The target is the alpha/beta hydrolase fold-3 domain-containing protein of Papaver somniferum.

Target sequence: MEDPKTGVSSKDVIVTHETGVPSRIYLPKLTQQQEQLNKRFPLLLYFHGGAFCAQSPASPIYHNYVSSLVAEANVVAVSVGFRLVPEHHLPVAYDDSWGAIEWVLSHSTGHGSESWLNNYVDYNRVFMAGDSSGANISHNMAMRLARTHQEKQVLF

Starting minibinder: DDDDAEDAAFLAAVIRVASEERPDDIVFSLDPRMIERVTPPDSRVAIFRVRAFSGDDDEVVYFLVERDRGSSTLRARQITEAEAEEELARR

Co-folded model of the target and the binder:
């Protein structure tokens, strides 16, 4: 899917069959020079708001926001999907978010299932952001990632 | 809409500067919609407070984002906590 305003491409992926919740991956519009240089972009992991009970990566408000952010920041982004309350009580949203992060970062070897994550991401430049409940998830995940990175001497 | 696009532009400016100045850090926004605007009305200044993780360390890092007068261009730079407090006090 391509955003006609920005030229940003996006596609949905199912990280695990058990959750079935899609995440949305975004690729900025590539210039001819960027393609020829095999440009790699910083990675942005985005966590949507909605009080843990509403919204998704596909919600138009969040899709449009993340598309704009990708275009302006020139990053590869993953808008993380997670299961919602009340159907799935906390900490399910945190567990789903962490599982998505692990799956994304597993592509740092270049051998993951998603070519955009294999080819266009610089895994030394990872950013996390979110709004409202998503900001809470983002903070939690960033702390968790930093501890895991330290303990295991880098997953990359 | 226009407010969401402005928020995205401000956060994008922070990401661009952080990726150039802090290439090995994990950087996150506490809430990108908490952009503080500095008056007077013709100024588009915001301060982002961001927690960055680098190896064993975590720290609070401040970025000032501003729009030049008469321009759509945003400029961002890292600032100290003291500089952030000073800027907020001018409002």
């Amino acid at each position: 899917m391509e955003d006609p305003k920005t030229g940003v491409s996006s596609k949905d992926v199912i990280v695990t069959h058990e959750t079935g919740v899609p995440s949305r991956i975004y690729l900025p519009k590539l210039t001819q020079q960027q393609e020829q240089l095999n440009k790699r972009f910083p990675l942005l992991l985005y966590f949507h708001g909605g009080a843990f009970c509403a919204q998704s990566p596909a919600s138009p408000i969040y899709h449009n926001y993340v598309s704009s952010l990708v275009a302006e920041a020139n990053v590869v982004a993953v808008s993380v999907g997670f299961r919602l309350v009340p159907e799935h009580h906390l900490p399910v949203a945190y567990d789903d978010s962490w599982g998505a992060i692990e799956w994304v970062l597993s592509h740092s070897t270049g051998h993951g299932s998603e070519s955009w994550l294999n080819n266009y991401v610089d895994y030394n430049r990872v950013f996390m952001a979110g709004d409202s409940s998503g900001a809470n998830i983002s903070h939690n995940m960033a702390m968790r990632l930093a501890r895991t990175h330290q303990e295991k001497q880098v997953l990359f | 809409d226009d407010d969401d696009a402005e928020d995205a532009a401000f956060l994008a400016a922070v990401i661009r500067v952080a990726s150039e100045e802090r290439p090995d850090d994990i950087v996150f926004s506490l809430d990108p919609r908490m952009i503080e605007r500095v008056t007077p009305p013709d100024s588009r200044v915001a301060i982002f407070r961001v927690r960055a993780f680098s190896g064993d360390d975590d720290e609070v890092v401040y970025f000032l984002v501003e729009r030049d007068r008469g321009s759509s261009t945003l400029r961002a730079r890292q600032i100290t906590e003291a500089e952030a407090e000073e800027e907020l006090a001018r409002r």

Every structure and outcome here is a prediction, and none rests on a binding measurement.

## Variant 1

For binding to the target, editing the binder's Ala18 to Gln, Leu30 to Val and Arg51 to Ser is predicted to be highly detrimental. The model cannot place this variant reliably. In the starting design, Ala18 lies against target Phe127, Arg51 rests on target His139, and Leu30 only grazes the target. A polar Gln may suit the aromatic ring poorly, and Ser is probably too short to reach the histidine.

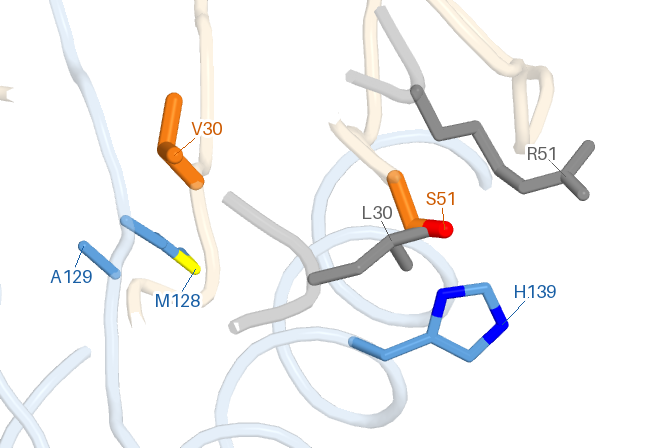
Leu30 to Val and Arg51 to Ser overlaid on the earlier pose near target Met128, Ala129 and His139, with old side chains gray, new ones orange and target residues blue. Only one of the repeated predictions is pictured each time, with dashes for its possible hydrogen bonds; only those that persist from model to model count as bonds in the text.

## Variant 2

Next come Arg33 to Lys and Phe53 to Met, which together are predicted to hurt binding. Neither residue at binder position 33 holds a steady contact. Phe53, on the third strand, covers target Ala142, Met143 and Ala146, whereas Met only brushes Ala146. A flat ring probably covers this helical surface better than a flexible chain. The starting design remains the running best.

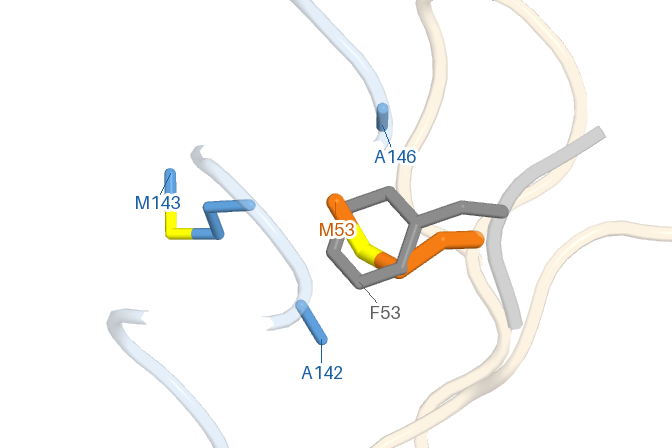
Phe53 to Met beside target Ala142, Met143 and Ala146.

## Variant 3

Swapping Ala8 to Met and Ile15 to Lys is expected to leave a much weaker binder. No dependable pose emerges. Both positions are on the binder's first helix, where Ala8 meets target Tyr65, Ser68 and Leu69, and Ile15 sits among target Leu44, Ala73 and Phe127. Burying a charge in that nonpolar pocket is the likelier problem, though Met8 may contribute.

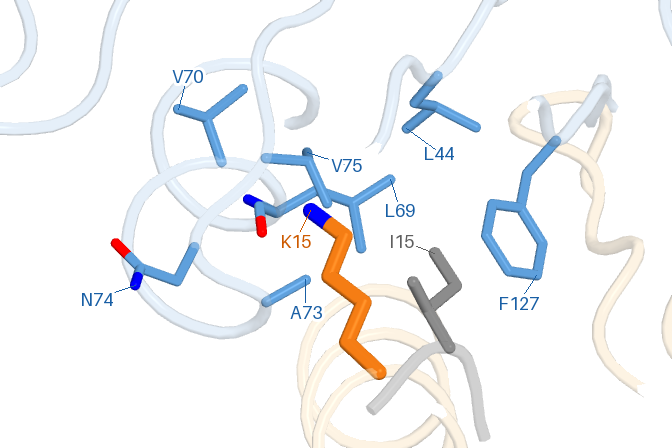
Ile15 to Lys overlaid on the earlier pose, among target Leu44, Leu69, Ala73 and Phe127.

## Variant 4

The variant with Ile15 to Phe and Pro32 to His shows a large loss in computed affinity. Its placement on the target is again uncertain. Phe keeps binder position 15 nonpolar but may be too bulky for the pocket. His replaces a loop proline that rests on target Asp131, and the two effects cannot be separated.

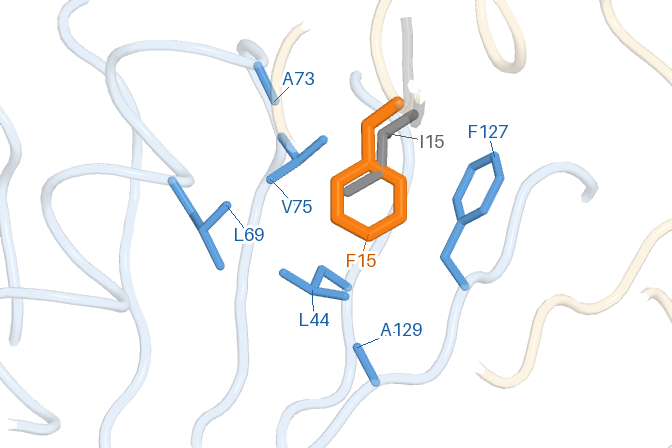
Ile15 to Phe among target Leu44, Leu69, Ala73 and Phe127.

## Variant 5

The binder with Arg16 to Asn and Leu30 to Val is predicted to outbind the running best. Asn16 gives up the arginine's hydrogen bond to the backbone of target Glu72. On the first strand, however, Val30 gains a backbone hydrogen bond with target Met128, and binder Phe28 gains one with target Val126. Valine favors strand geometry, which may help the two proteins pair edge to edge.

This becomes the running best. It also suggests that Val30 alone does not explain variant 1.

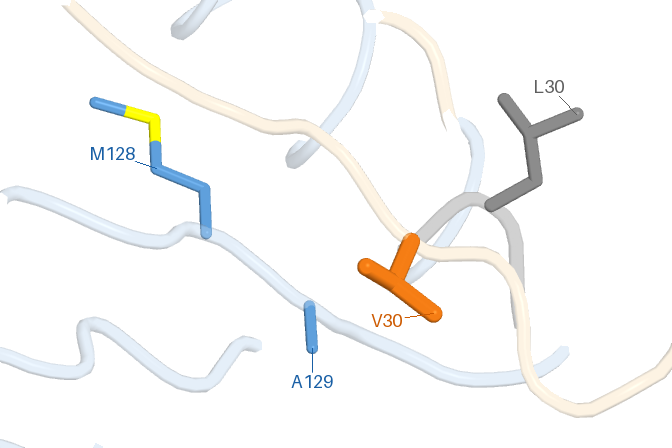
Leu30 to Val near target Met128 and Ala129, with the old binder overlaid on the new pose.

## Variant 6

For binding to the target, Ser29 to Ala with Pro32 to Val is predicted to be beneficial. Binder Ala29 loses the serine's hydrogen bond to target Ser138 and makes only light contacts. Val32 lies against target Gly130, as the proline does, and binder Ile26 picks up target Asn124. The contacts leave the gain largely unexplained, although valine, unlike proline, has a backbone NH available for pairing. Both edits join the running best.

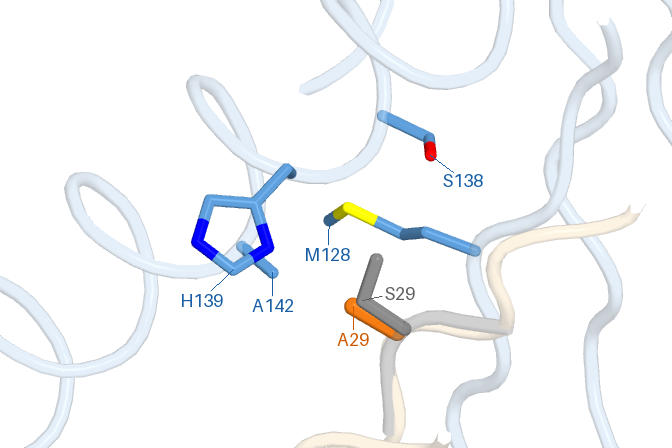
Ser29 to Ala near target Met128, Ser138, His139 and Ala142.

## Variant 7

Consider Ile15 to Met, Asn16 to Arg and Val17 to Ala. Together they leave predicted binding about the same. Binder Met15 keeps target Phe127 and trades Ala73 for Leu69, so the pocket seems able to accept a flexible nonpolar chain here. Arg16, like Asn, only skims target Glu72 and Ala73, and position 17 has no lasting contact either way. The edits are not kept.

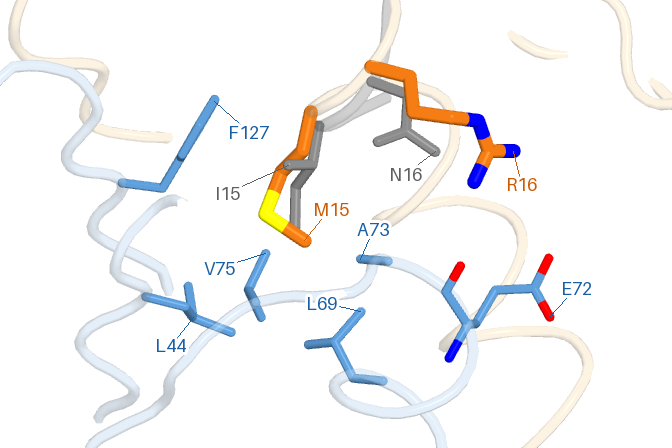
Ile15 to Met and Asn16 to Arg beside target Leu69, Glu72, Ala73 and Phe127.

## Variant 8

Changing Leu11 to Gln, Ile15 to Arg and Val27 to Ile is expected to weaken binding greatly. The model finds no convincing arrangement. In the running best, binder Leu11 contacts target Leu69, Ile15 contacts target Ala73 and Phe127, and Val27 contacts target Leu145. Ile27 is a conservative change, so the polar and charged groups on the helix's nonpolar face are the stronger suspects.

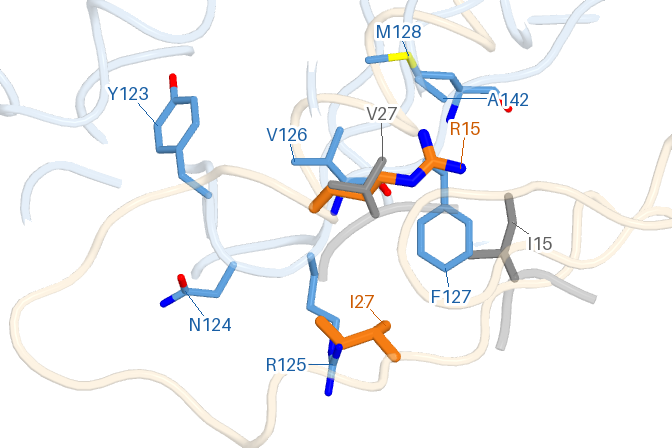
Val27 to Ile and Ile15 to Arg overlaid on the earlier pose, near target Val126, Phe127, Met128 and Ala142.

## Variant 9

The variant with Ala8 to Ile, Arg33 to Ala and Ser54 to Arg loses predicted affinity. Binder Ile8 keeps target Tyr65, Ser68 and Leu69 and adds Glu72, while positions 33 and 54 have no steady contact before or after. The first strand rearranges: binder Ile26 and Phe28 lose backbone bonds to target Val126, and Val27 takes one up while leaving target Leu145. This may be the cost, but no single edit accounts for it. The running best stands.

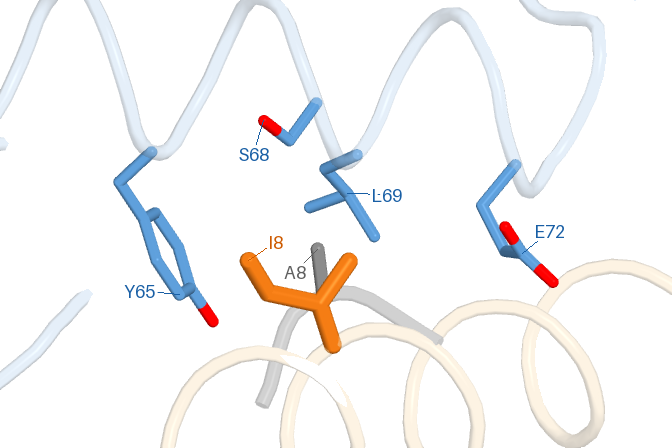
Ala8 to Ile against target Tyr65, Ser68, Leu69 and Glu72.

## Variant 10

The binder with Ala8 to Ile, Asn16 to Arg and Ala29 to Ser outperforms the running best in the prediction. Ile8 again extends to target Glu72. Arg16 recovers its hydrogen bond to that residue's backbone and leans on target Ala73. Ser29 hydrogen-bonds to target Ser138 and His139, which the methyl group of Ala cannot do.

All three edits are carried forward. Two restore starting residues, which suggests that Val30 and Val32 drive the earlier gains, though neither is tested alone.

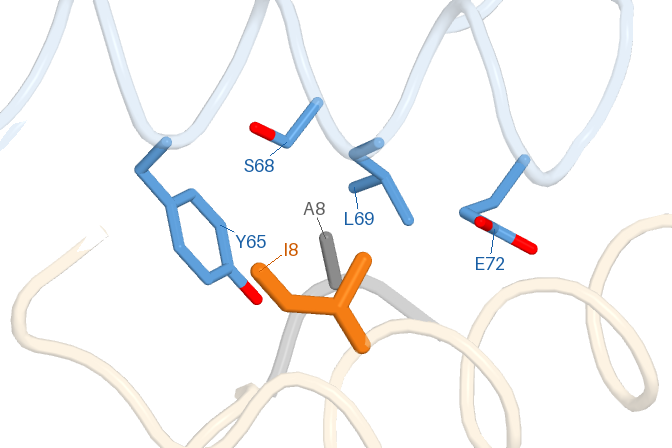
Ala8 to Ile beside target Tyr65, Ser68, Leu69 and Glu72.

## Variant 11

For binding to the target, Ala12 to Gly with Phe53 to Leu is computed to be strongly detrimental. The binder shifts. Gly12 lacks the methyl group that nestles against target Glu72 and Ala73, and glycine also tends to loosen helices. Of the phenylalanine's target partners, His139, Ala142 and Met143, Leu53 keeps only Ala142. Thinner packing at both sites probably contributes.

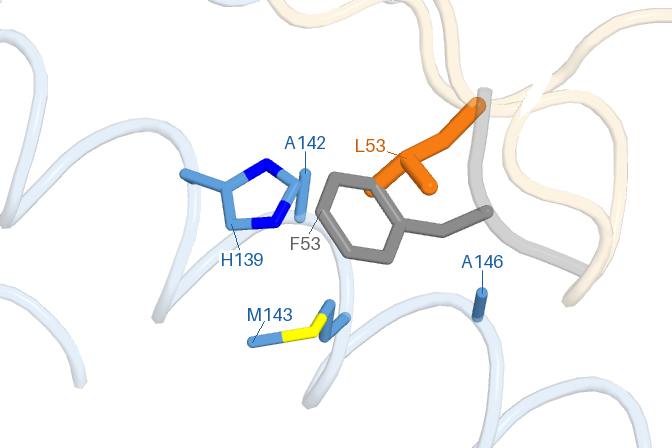
Phe53 to Leu near target His139, Ala142, Met143 and Ala146.

## Variant 12

Now take Ile15 to Met and Asp25 to Pro, which are predicted to hurt binding badly. Binder Met15 trades target Ala73 for Leu44. Pro25 touches target Asn124, where Asp has no steady partner, but binder Arg22 loses its hydrogen bond to that residue's backbone. Since Met15 is tolerated in variant 7, the proline may be distorting the loop before the first strand, though the two backgrounds differ.

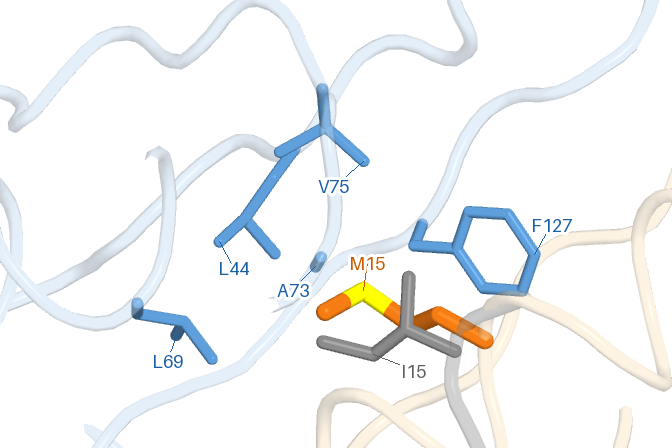
Ile15 to Met among target Leu44, Leu69, Ala73 and Phe127.

## Variant 13

Swapping Ile15 to Met, Ser19 to Ala and Asp25 to Pro is expected to give a far weaker binder. The pose moves, and binder Met15 contacts only target Leu44 and Phe127. Ala19 lies on target Phe127 instead of the serine's partners, Pro42 and Arg125. Pro25 just grazes target Val126, and binder Arg22 again loses its bond, consistent with a disturbed loop.

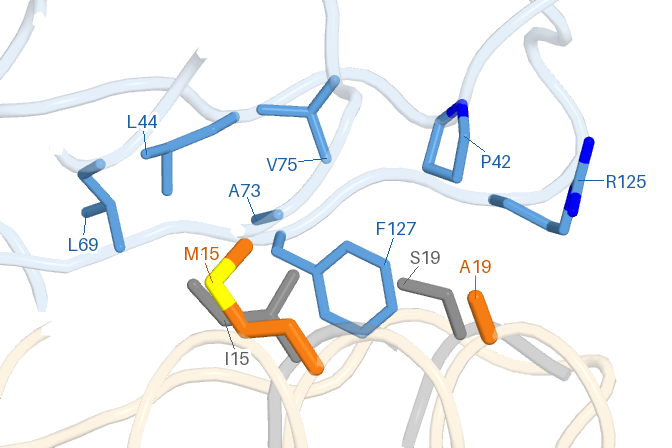
Ile15 to Met and Ser19 to Ala near target Pro42, Leu44, Arg125 and Phe127.

## Variant 14

The variant with Leu11 to Tyr and Phe53 to His has much lower modelled affinity. Binder Leu11 sits against target Leu69, but the larger Tyr makes only glancing contacts as the binder shifts. His53 keeps target Ala142 and gains Ala146 while losing His139 and Met143. A smaller, more polar ring appears to be a poor substitute, though Tyr11 may matter as much.

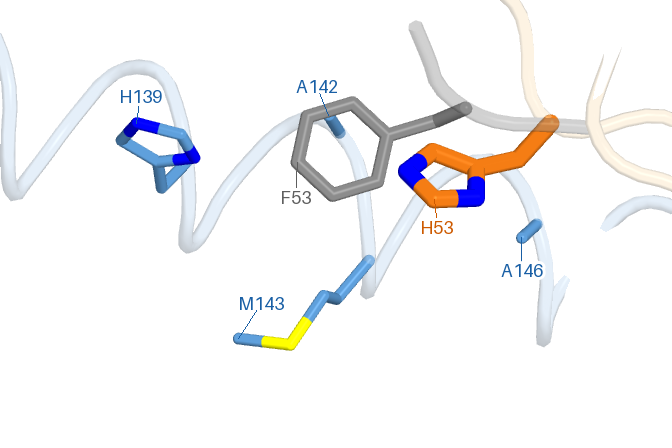
Phe53 to His near target His139, Ala142, Met143 and Ala146.

## Variant 15

The binder with Arg16 to Ile and Asp31 to Ser is predicted to fall far short of the running best. Ile16 still touches target Ala73 but cannot hydrogen-bond to Glu72 through its side chain. Ser31 loses the aspartate's contact with target Ala135, and the pose changes. Variant 5 improves without the Arg16 bond, so its loss alone is an unlikely explanation.

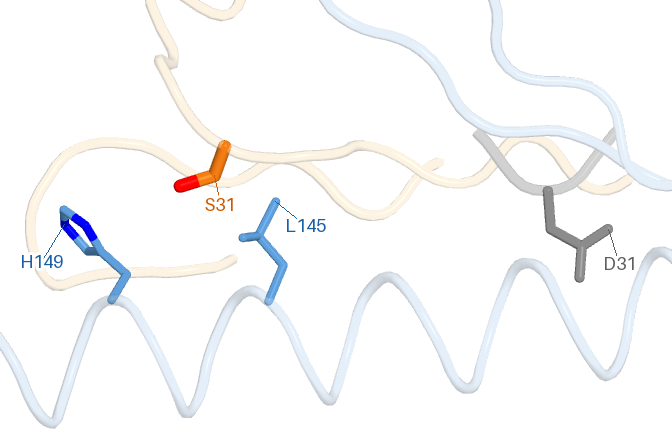
Asp31 to Ser near target Leu145 and His149, with the old binder overlaid on the new pose.

## Variant 16

For binding to the target, Val27 to Asp with Phe53 to Tyr is predicted to be detrimental. Binder Val27 fits against target Ala142, Leu145 and Ala146, whereas Asp holds no steady contact, probably because this nonpolar patch offers its charge no partner. In the shifted pose, Tyr53 contacts target Ala142 and Ala146 but misses His139 and Met143. Neither edit is kept.

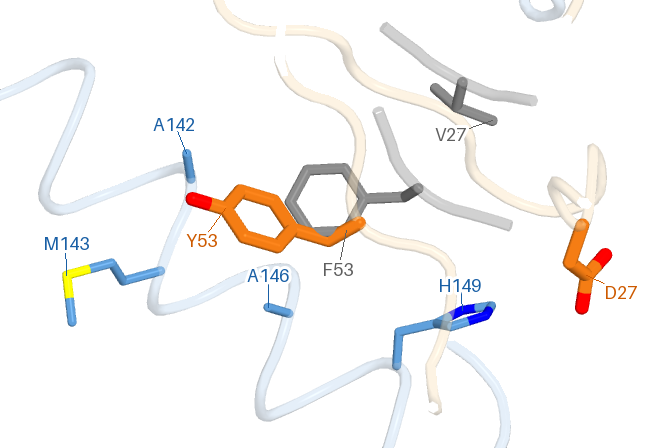
Phe53 to Tyr and Val27 to Asp near target Ala142, Met143 and Ala146, with the old binder overlaid on the new pose.

## Variant 17

Here the edits are Phe28 to Leu, Ser29 to Ile and Arg33 to Gln, and they hurt predicted binding. The binder's first strand appears to slip by one residue: Ile29 takes over Phe28's backbone bond with target Met128, while Leu28 leaves target Phe127 for Ser138, His139 and Ala142. The serine's hydrogen bonds disappear, and Gln33 loses the arginine's contact with target Asp131. The running best is unchanged.

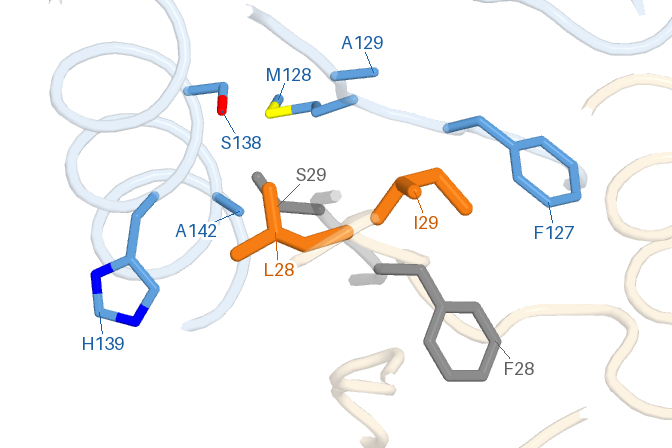
Ser29 to Ile and Phe28 to Leu near target Phe127, Met128, Ser138 and His139.

## Variant 18

Changing Ile15 to Trp and Val50 to Met is expected to leave a much weaker binder. Trp15 reaches target Leu44, Leu69 and Phe127 but loses Ala73, and binder Leu11, Arg16 and Ala18 each lose a contact. The large ring may wedge the helix away from the target. Met50 also gives up the valine's faint touch on target Phe127.

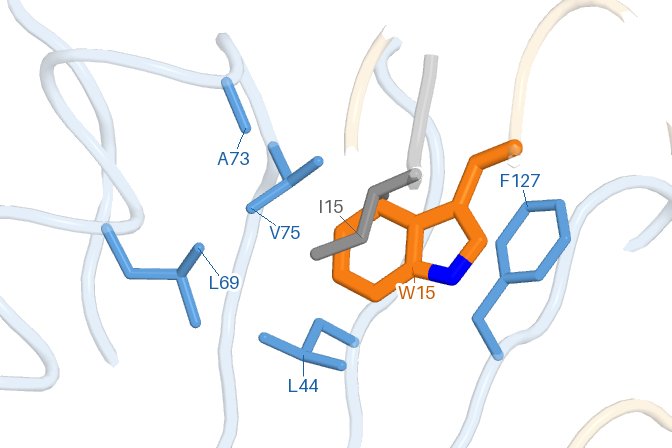
Ile15 to Trp among target Leu44, Leu69, Ala73 and Phe127.

## What the predictions favor

The best design overall is variant 10, which has a confidently modelled interface and is predicted to bind far better than the start. Its net edits are Ala8 to Ile, Leu30 to Val and Pro32 to Val.

Final sequence: DDDDAEDIAFLAAVIRVASEERPDDIVFSVDVRMIERVTPPDSRVAIFRVRAFSGDDDEVVYFLVERDRGSSTLRARQITEAEAEEELARR

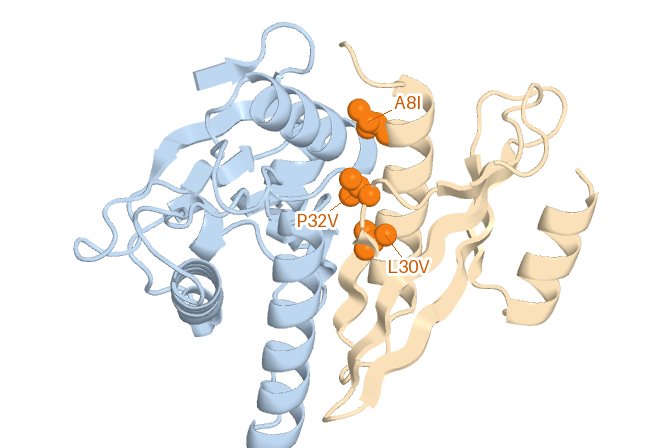
The final complex, with the target pale blue, the binder pale orange and side chains that differ from the start as orange spheres.

On the binder's first helix, the predictions favor a nonpolar face of moderate bulk. Ile8, Leu11, Ala12, Ile15 and Ala18 cover target Tyr65, Leu69, Ala73 and Phe127, while Arg16 bonds to the backbone of target Glu72.

They also favor a first strand that pairs with target Met128 and Gly130 through binder Phe28, Val30 and Val32. Along it, nonpolar Val27 meets target Ala142, Leu145 and Ala146, and a small Ser29 hydrogen-bonds to target Ser138 and His139. On the third strand, Phe is the preferred residue at 53, covering target His139, Ala142 and Met143. At the edge, binder Asp56 forms an untested salt bridge with target Arg147.

Because every variant combines edits, the cautions are inferences. The predictions argue against charged or aromatic residues at binder position 15, replacing Leu11 or Phe53, glycine at 12, proline at 25 and a charge at 27.